Scientist: The target is folylpolyglutamate synthase from Gammaproteobacteria, possibly a single domain of it. An antibody Fv is modelled against a site made of helices, strands and their connecting loops.

Target: MSESPRVIFDVAHNPHAAEYLTGRLKTLPKRGRVLAVIGMLHDKDIAGTLAWLKSVVDDWYCAPLEGPRGATAEQLLEHLGKGNVYDSVAQAWQAAIDAAQPEDTVLVCGSFHTVAHVMQVIDAGRIGGE

Starting Fv: VH: QVQLQESGPGLVKPSETLSLTCTVSGFSISSDHAHWVRQAPGKGLEWLGVIYSSGKTKYNTPFTSRLTISVDTSKNQFSLKLSSVTAADTAVYYCARLLTSTANHWGQGTLVTVSS VL: EIVLTQSPDFQSVTPKEKVTITCRASQSVNRNLHWYQQKPDQSPKLLIKHASTLLSGIPSRFSGSGSGTDFTLTINSLEAEDAATYYCQQQYEFPYTFGQGTKLEIK

In silico complex, binder last:
Amino acid sequence: MSESPRVIFDVAHNPHAAEYLTGRLKTLPKRGRVLAVIGMLHDKDIAGTLAWLKSVVDDWYCAPLEGPRGATAEQLLEHLGKGNVYDSVAQAWQAAIDAAQPEDTVLVCGSFHTVAHVMQVIDAGRIGGE
Amino acid sequence: QVQLQESGPGLVKPSETLSLTCTVSGFSISSDHAHWVRQAPGKGLEWLGVIYSSGKTKYNTPFTSRLTISVDTSKNQFSLKLSSVTAADTAVYYCARLLTSTANHWGQGTLVTVSS
Amino acid sequence: EIVLTQSPDFQSVTPKEKVTITCRASQSVNRNLHWYQQKPDQSPKLLIKHASTLLSGIPSRFSGSGSGTDFTLTINSLEAEDAATYYCQQQYEFPYTFGQGTKLEIK
């Protein structure tokens, strides 16, 4: 995980998990923005989950999850009111990292699939790049 | 090869309903979404709305009372109905995938003229 | 609703010259601003995504810049085939909106 910016992975796929994550984020020393890479399954309580996280997230990087259960980035945008929209989790992740300042936090959340995909992207970069 | 094709009557009378179909080939729409965009002759592009494969929709505010967008996954089709049309609704109508990649695809567009 | 205002509305340009088109958003769209090219009787074609990233197959003479509210499309060394209308578009907030367009013609 990068130390600069700070990167946090948390599945946070329902309101209870999002409430817990929100509480944890509020205990961190506030230095910069919280930029969230978000992808969710459409059969989850998207509205309830996002309502908790909106209190601590400064900008959203929305991505669709693949398959018939995945919510689209536009569906996430509707619940959030505003946010950046991407074609994939990998694109949203890269955009968030590129936008982040050293003092910012990049949060990857909303589904196990979202977290796993970003971890795969990070691992692929290490294998190719050293 | 991915293609989107708009079809429907090119002439519609005022006060009637404009009805268009977007037929998708080269991929299944069961996990996708489509946008409708129109362009009046000599004018700019106007976003009308989006439909998700689930059937949920979002419409541009001026059209919320007149616009219905629907999907038929068994036919791989999206549809648009715009009720109570006037001459101001004369435009080229596009269906589109507004993805931010080379998968960004637009149909060829179909001109609909509203005239008595 | 986020209004996108392009400048200029129209420009007649000599080949090989540099062309700059601006797009100003009424409120921040971060970098979720895209540029399209539309030639007469054709559908729009996506050129640049997220302010500055060229799509595959787009000539390197096209570039984009900006963030927040002020964005620029630049064509370095204009070619005759670049005669078209150019639109900016935001996908940061519903409803999605387009700029009014900038028509480029070759002198």

How do they meet?

Colleague: All structures here are computed, so every effect on binding is a prediction, not a measurement. Numbering runs sequentially along each chain, and antibody residues are marked VH or VL. VH His33 and Tyr52 meet a target helix around Glu74 and Gln75, while VL Phe94 rests on its Leu77. VH Thr100 and Ser101 hydrogen-bond to target Asp87. VL Asn30, Asn32, His50 and Tyr92 line the target stretch from Lys82 to Tyr86.

Scientist: What happens with VH Y52L, VH S101N and VL Y92L together?

Colleague: Predicted binding is greatly reduced. VH Tyr52 ordinarily lies against target Glu74 and Gln75, VH Ser101 bonds to Asp87, and VL Tyr92 covers Lys82 to Asn84 while bonding to Asp59. The mutant cannot be placed reliably, and no single mutation can be blamed.

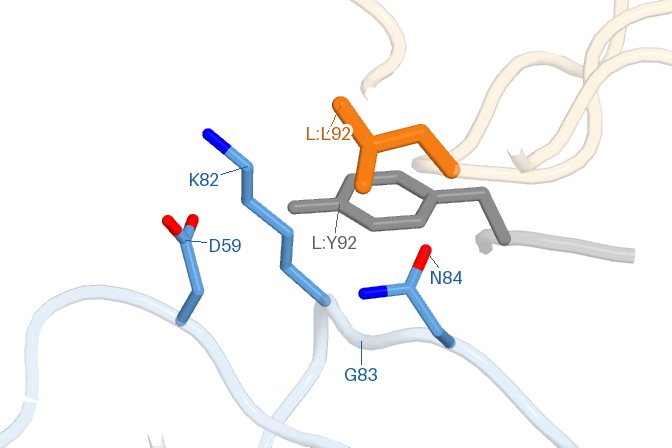
VL Y92L is shown near target Asp59, Lys82, Gly83 and Asn84, with the old side chain gray, the new orange and the target blue. Throughout, dashed lines are the polar contacts of just the one model drawn; a bond that most other predictions lack is treated as absent in the text.

Scientist: And VH Y52N alone, in CDR-H2?

Colleague: It ranks better and becomes the running best. The tyrosine presses against target Glu74 and Gln75, whereas the smaller asparagine only grazes Gln75 and Glu78. Less contact does not explain a gain, though some part of tyrosine may fit poorly here.

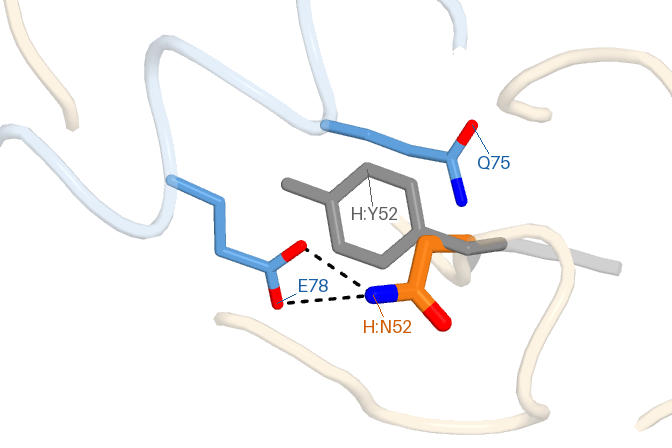
VH Y52N is shown beside target Gln75 and Glu78, with the old binder overlaid on the new pose.

Scientist: What about adding VH H33D, VH S53T and VL N30D, in CDR-H1, CDR-H2 and CDR-L1?

Colleague: Predicted binding is improved, and all three carry forward. VH Asp33 retains the histidine's packing on target Thr72 and Glu74 and adds a hydrogen bond to Thr72. VH Thr53 bonds to Gln75, which the serine merely brushes. VH His35 and VL Tyr96 also gain hydrogen bonds to Glu74.

VL Asp30 still bonds to target Asn84, but VL positions 30 and 92 both lose their bonds to Asp59. The new aspartates also sit near like charges, target Glu74 and Asp59. The added bonds may outweigh these costs, but credit belongs to the combination.

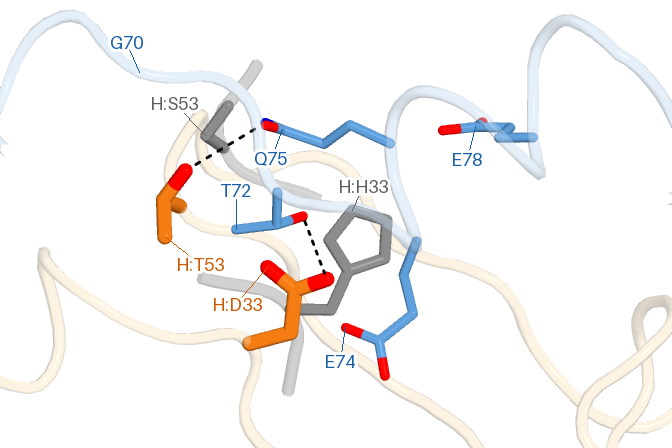
VH H33D and S53T are shown with target Thr72, Glu74 and Gln75.

Scientist: How does VH N52D compare?

Colleague: Predicted binding is essentially unchanged, so the asparagine stays. The similarly sized aspartate keeps the contact with target Gln75. It brings a negative charge near Glu78, apparently at little net cost.

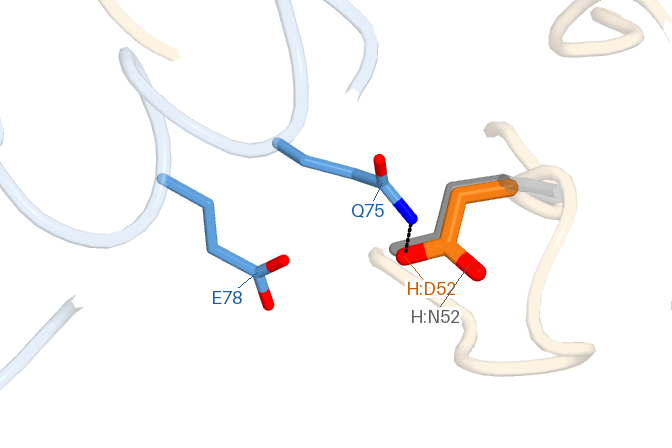
VH N52D is shown next to target Gln75 and Glu78.

Scientist: Suppose we combine VH D33F with VL R31K and Y92W?

Colleague: That is strongly disfavored by the calculation, with no dependable pose. Phenylalanine cannot make the VH Asp33 hydrogen bond to target Thr72, and tryptophan may be too bulky where VL Tyr92 lies along Lys82 to Asn84. VL Arg31 only skims Asn84 and Ala99. Their separate effects are unresolved.

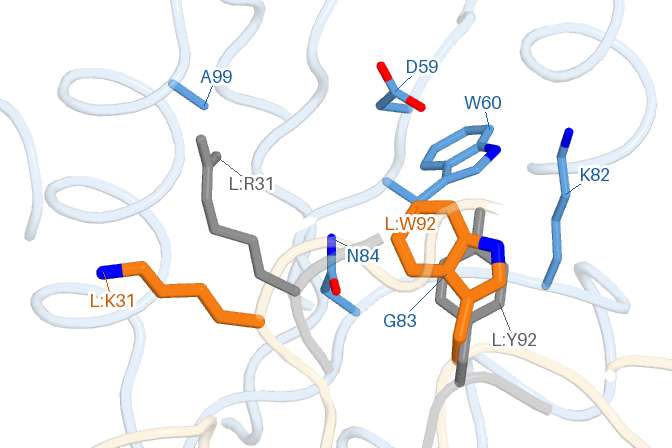
VL Y92W and R31K are shown with target Asp59, Lys82, Gly83, Asn84 and Ala99.

Scientist: What does VL F94Y do in CDR-L3?

Colleague: It is expected to reduce affinity sharply. In the running best, VL Phe94 nestles against target Glu74, Leu77 and Glu78. Tyrosine adds only a hydroxyl, yet no convincing complex emerges. Perhaps this spot cannot comfortably accommodate the extra polar group.

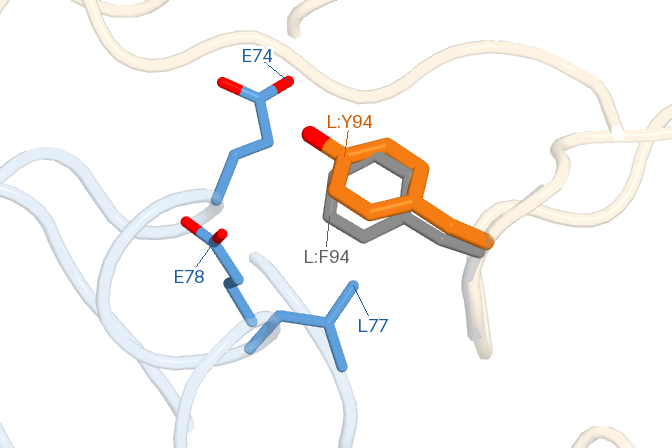
VL F94Y is overlaid on the earlier pose beside target Glu74, Leu77 and Glu78.

Scientist: And VH H35N, in CDR-H1?

Colleague: It ranks far worse. VH His35 hydrogen-bonds to target Glu74. Asparagine can donate a hydrogen bond too, but may be too short to reach. That remains an inference, since the mutant's placement is uncertain.

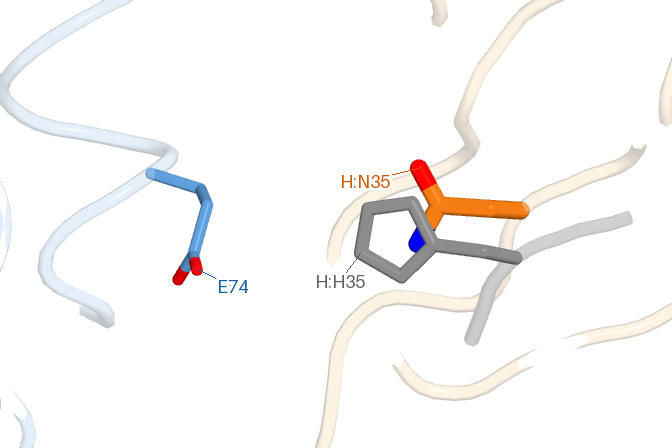
VH H35N is shown with target Glu74.

Scientist: How about VH D33Y and L99K with VL Y92E?

Colleague: They are predicted to impair binding severely, and the new contacts cannot be trusted. A large ring replaces VH Asp33 beside target Thr72, and lysine replaces VH Leu99, a CDR-H3 residue touching Asp87. Glutamate removes the VL Tyr92 ring near Lys82. Although both new charges look complementary to their neighbors, that is not enough in this combination.

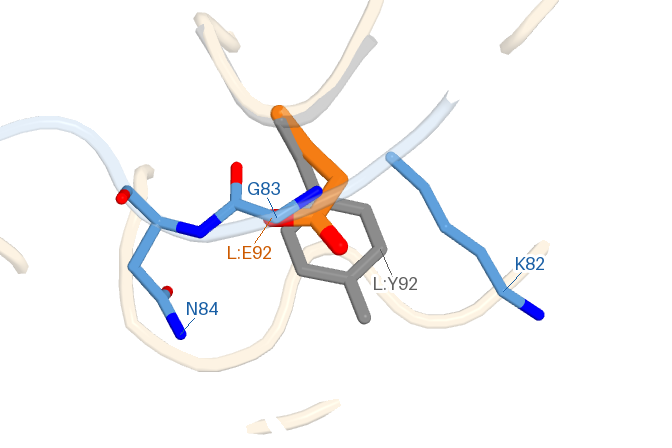
VL Y92E is superimposed on the earlier pose near target Lys82, Gly83 and Asn84.

Scientist: What is the effect of VL Y96W, in CDR-L3?

Colleague: Predicted binding is much reduced. Tryptophan preserves the packing against target Glu74 and Leu77 but loses the tyrosine's hydrogen bond to Glu74. Elsewhere, VH Leu99 gains contact with Glu74, and VL Lys49 forms a salt bridge with Asp87. These do not compensate, suggesting that the tyrosine's hydroxyl, or its smaller size, matters.

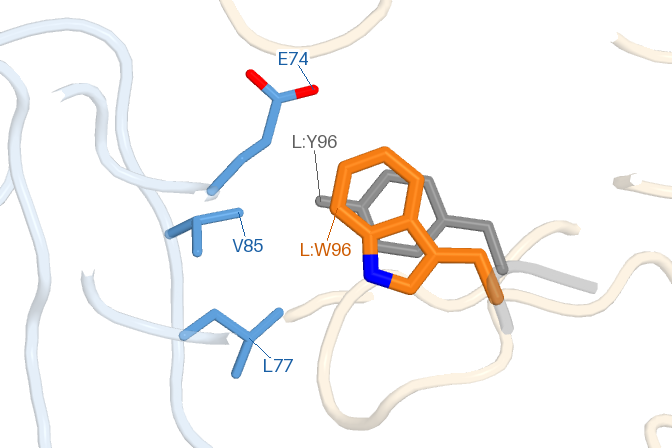
VL Y96W is shown among target Glu74, Leu77 and Val85.

Scientist: What follows from VH S54G with VL Y92D and E93D?

Colleague: This mutant ranks far worse and has no well-defined pose. VH Ser54 makes only glancing contact with target Gln75, while VL Tyr92 spans Lys82 to Asn84 and VL Glu93 leans on Lys82. Two short aspartates would probably cover less of that surface, and glycine could loosen CDR-H2.

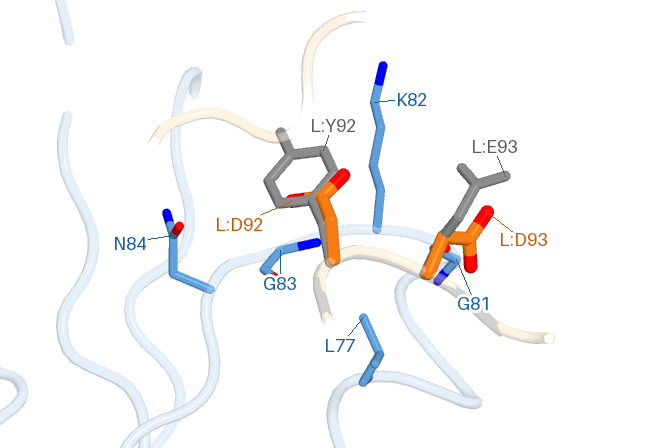
VL Y92D and E93D are overlaid on the earlier pose near target Leu77 and Gly81 through Asn84.

Scientist: And VH N52F?

Colleague: It is expected to enhance affinity greatly and joins the running best. Asparagine contacts target Gln75, whereas phenylalanine spreads across Glu74, Gln75 and Glu78, whose side chains offer carbon surface beneath their polar tips. VL Asn32 gains a hydrogen bond to the Gly83 backbone and VL Gln91 meets Val85, although VL Phe94 loses contact with Glu74.

Since asparagine outranks tyrosine here, the preference may be for a ring without a hydroxyl. Those comparisons involve different neighboring residues, however.

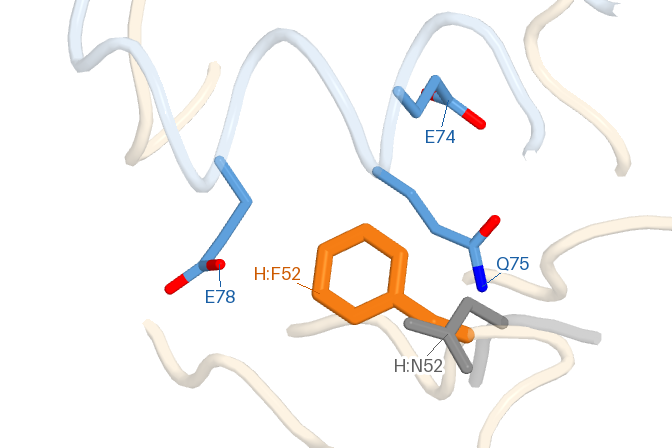
VH N52F is shown against target Glu74, Gln75 and Glu78.

Scientist: What about VH K58R with VL N32D and Q91E?

Colleague: The calculation heavily disfavors them and gives no reliable placement. VH Lys58 scarcely reaches target Glu78. VL Asn32 bonds to the Gly83 backbone and touches Asn84, and VL Gln91 sits against Val85. Turning both amides into acids removes hydrogen-bond donors and may bury charge, though the arginine could contribute too.

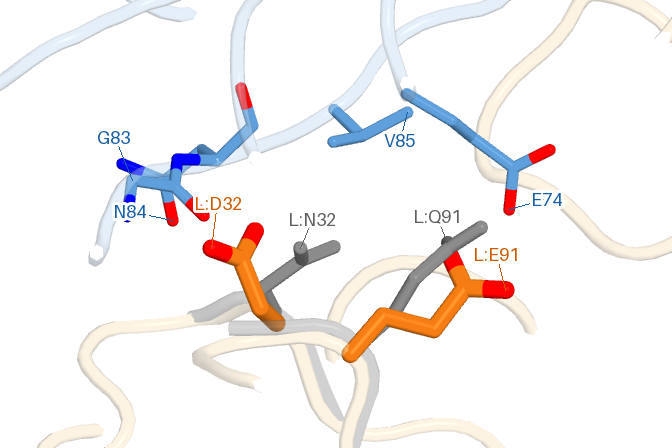
VL N32D and Q91E are placed on the earlier pose with target Glu74, Gly83, Asn84 and Val85.

Scientist: How do VH D33P, VL N32S and VL F94Y fare?

Colleague: Predicted binding is sharply reduced. VH Pro33 still touches target Thr72 and Glu74 but lacks the hydrogen bond to Thr72. VL Ser32 bonds to Asn84 in place of the Gly83 backbone. VL Tyr94 keeps Leu77, loses Glu78 and bonds to Glu74. That tyrosine is a suspect, given its result alone, but is not isolated here.

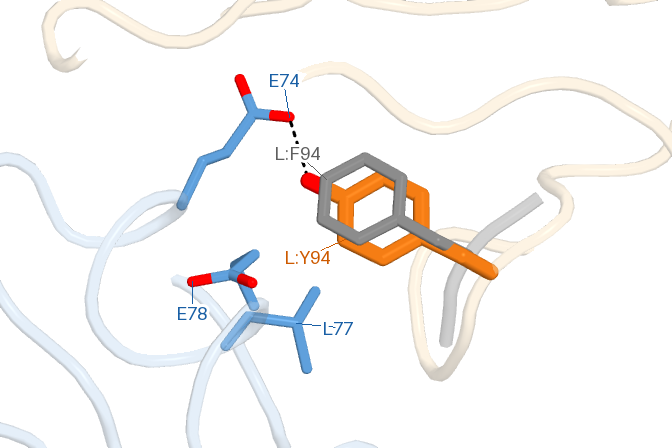
VL F94Y is shown with target Glu74, Leu77 and Glu78.

Scientist: What does VH T53Q change?

Colleague: Predicted binding is about unchanged, and the running best keeps threonine. Glutamine maintains the hydrogen bond to target Gln75, adds one to the Gly70 backbone, and lies against Thr72 and Gln75. Meanwhile, VL Asn32 loses its bond to Gly83, so gains and losses may cancel.

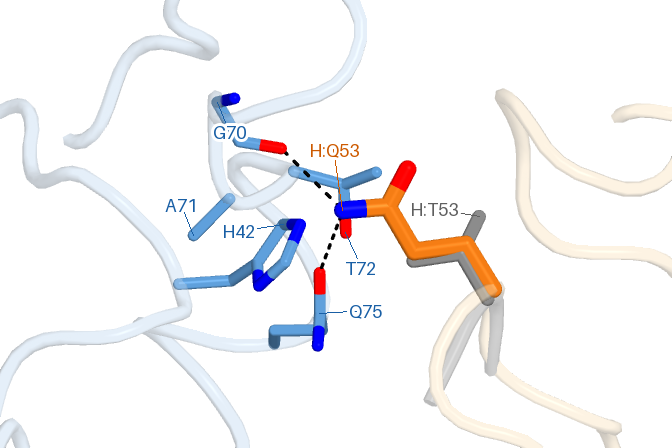
VH T53Q is shown near target Gly70, Thr72 and Gln75.

Scientist: And VH D33H with VL D30N and F94Y?

Colleague: That mutant ranks far worse. VH His33 keeps a hydrogen bond to target Thr72, VL Asn30 regains one to Asp59, and both like-charge pairings disappear. VL Tyr94 bonds to Glu74 and the Gly81 backbone, and VH Ser54 and VL Asn32 gain bonds too. However, VH Phe52 loses Gln75, and VH Thr100 loses its bonds to Asp87. The interface may be shifting at the expense of more useful contacts.

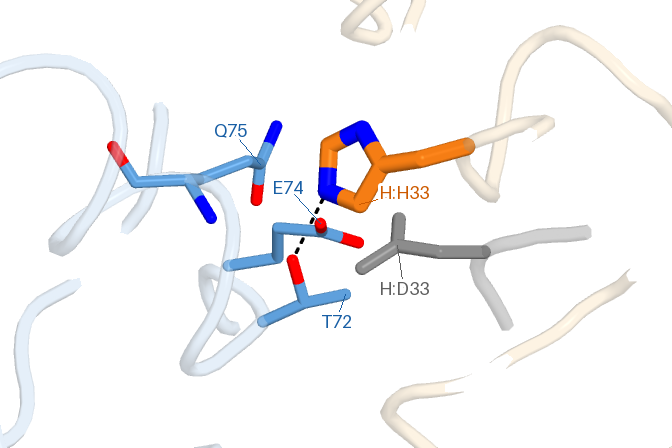
VH D33H is shown beside target Thr72, Glu74 and Gln75.

Scientist: Which design comes out best overall?

Colleague: The one carrying VH H33D, Y52F and S53T plus VL N30D. It ranks far better than the start, and its interface is predicted with confidence.

Its sequence is: VH: QVQLQESGPGLVKPSETLSLTCTVSGFSISSDDAHWVRQAPGKGLEWLGVIFTSGKTKYNTPFTSRLTISVDTSKNQFSLKLSSVTAADTAVYYCARLLTSTANHWGQGTLVTVSS VL: EIVLTQSPDFQSVTPKEKVTITCRASQSVDRNLHWYQQKPDQSPKLLIKHASTLLSGIPSRFSGSGSGTDFTLTINSLEAEDAATYYCQQQYEFPYTFGQGTKLEIK

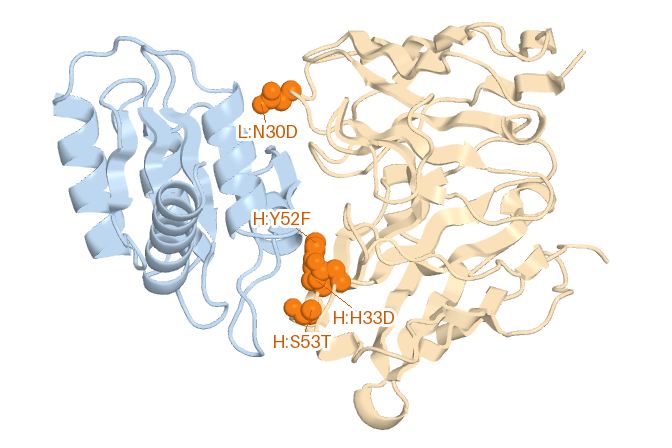
The final complex is shown with the target pale blue, the binder pale orange and side chains that differ from the start as orange spheres.

Scientist: So what does this target want from a binder?

Colleague: Along the target helix, the predictions favor phenylalanine at VH 52 and VL 94, with VH His35 and VL Tyr96 hydrogen-bonding to Glu74. Single mutations support each of these. VH 53 accepts threonine or glutamine as a partner for Gln75, and VH Lys56 forms a salt bridge with Glu78.

With less direct support, they favor VH Asp33 bonding to Thr72, VL Asp30 bonding to Asn84, VL Tyr92 covering Lys82 to Asn84, and neutral amides at VL 32 and 91. VL His50 meets Val85 and Tyr86, while the small polar VH Thr100 and Ser101 hold Asp87.

The predictions argue against a hydroxyl at VL 94, tryptophan at VL 96 and the shorter asparagine at VH 35. Every mutant replacing VL Tyr92 is also disfavored, though always alongside other mutations. Preserving the fit of these side chains appears to matter more than adding hydrogen bonds or matching nearby charges.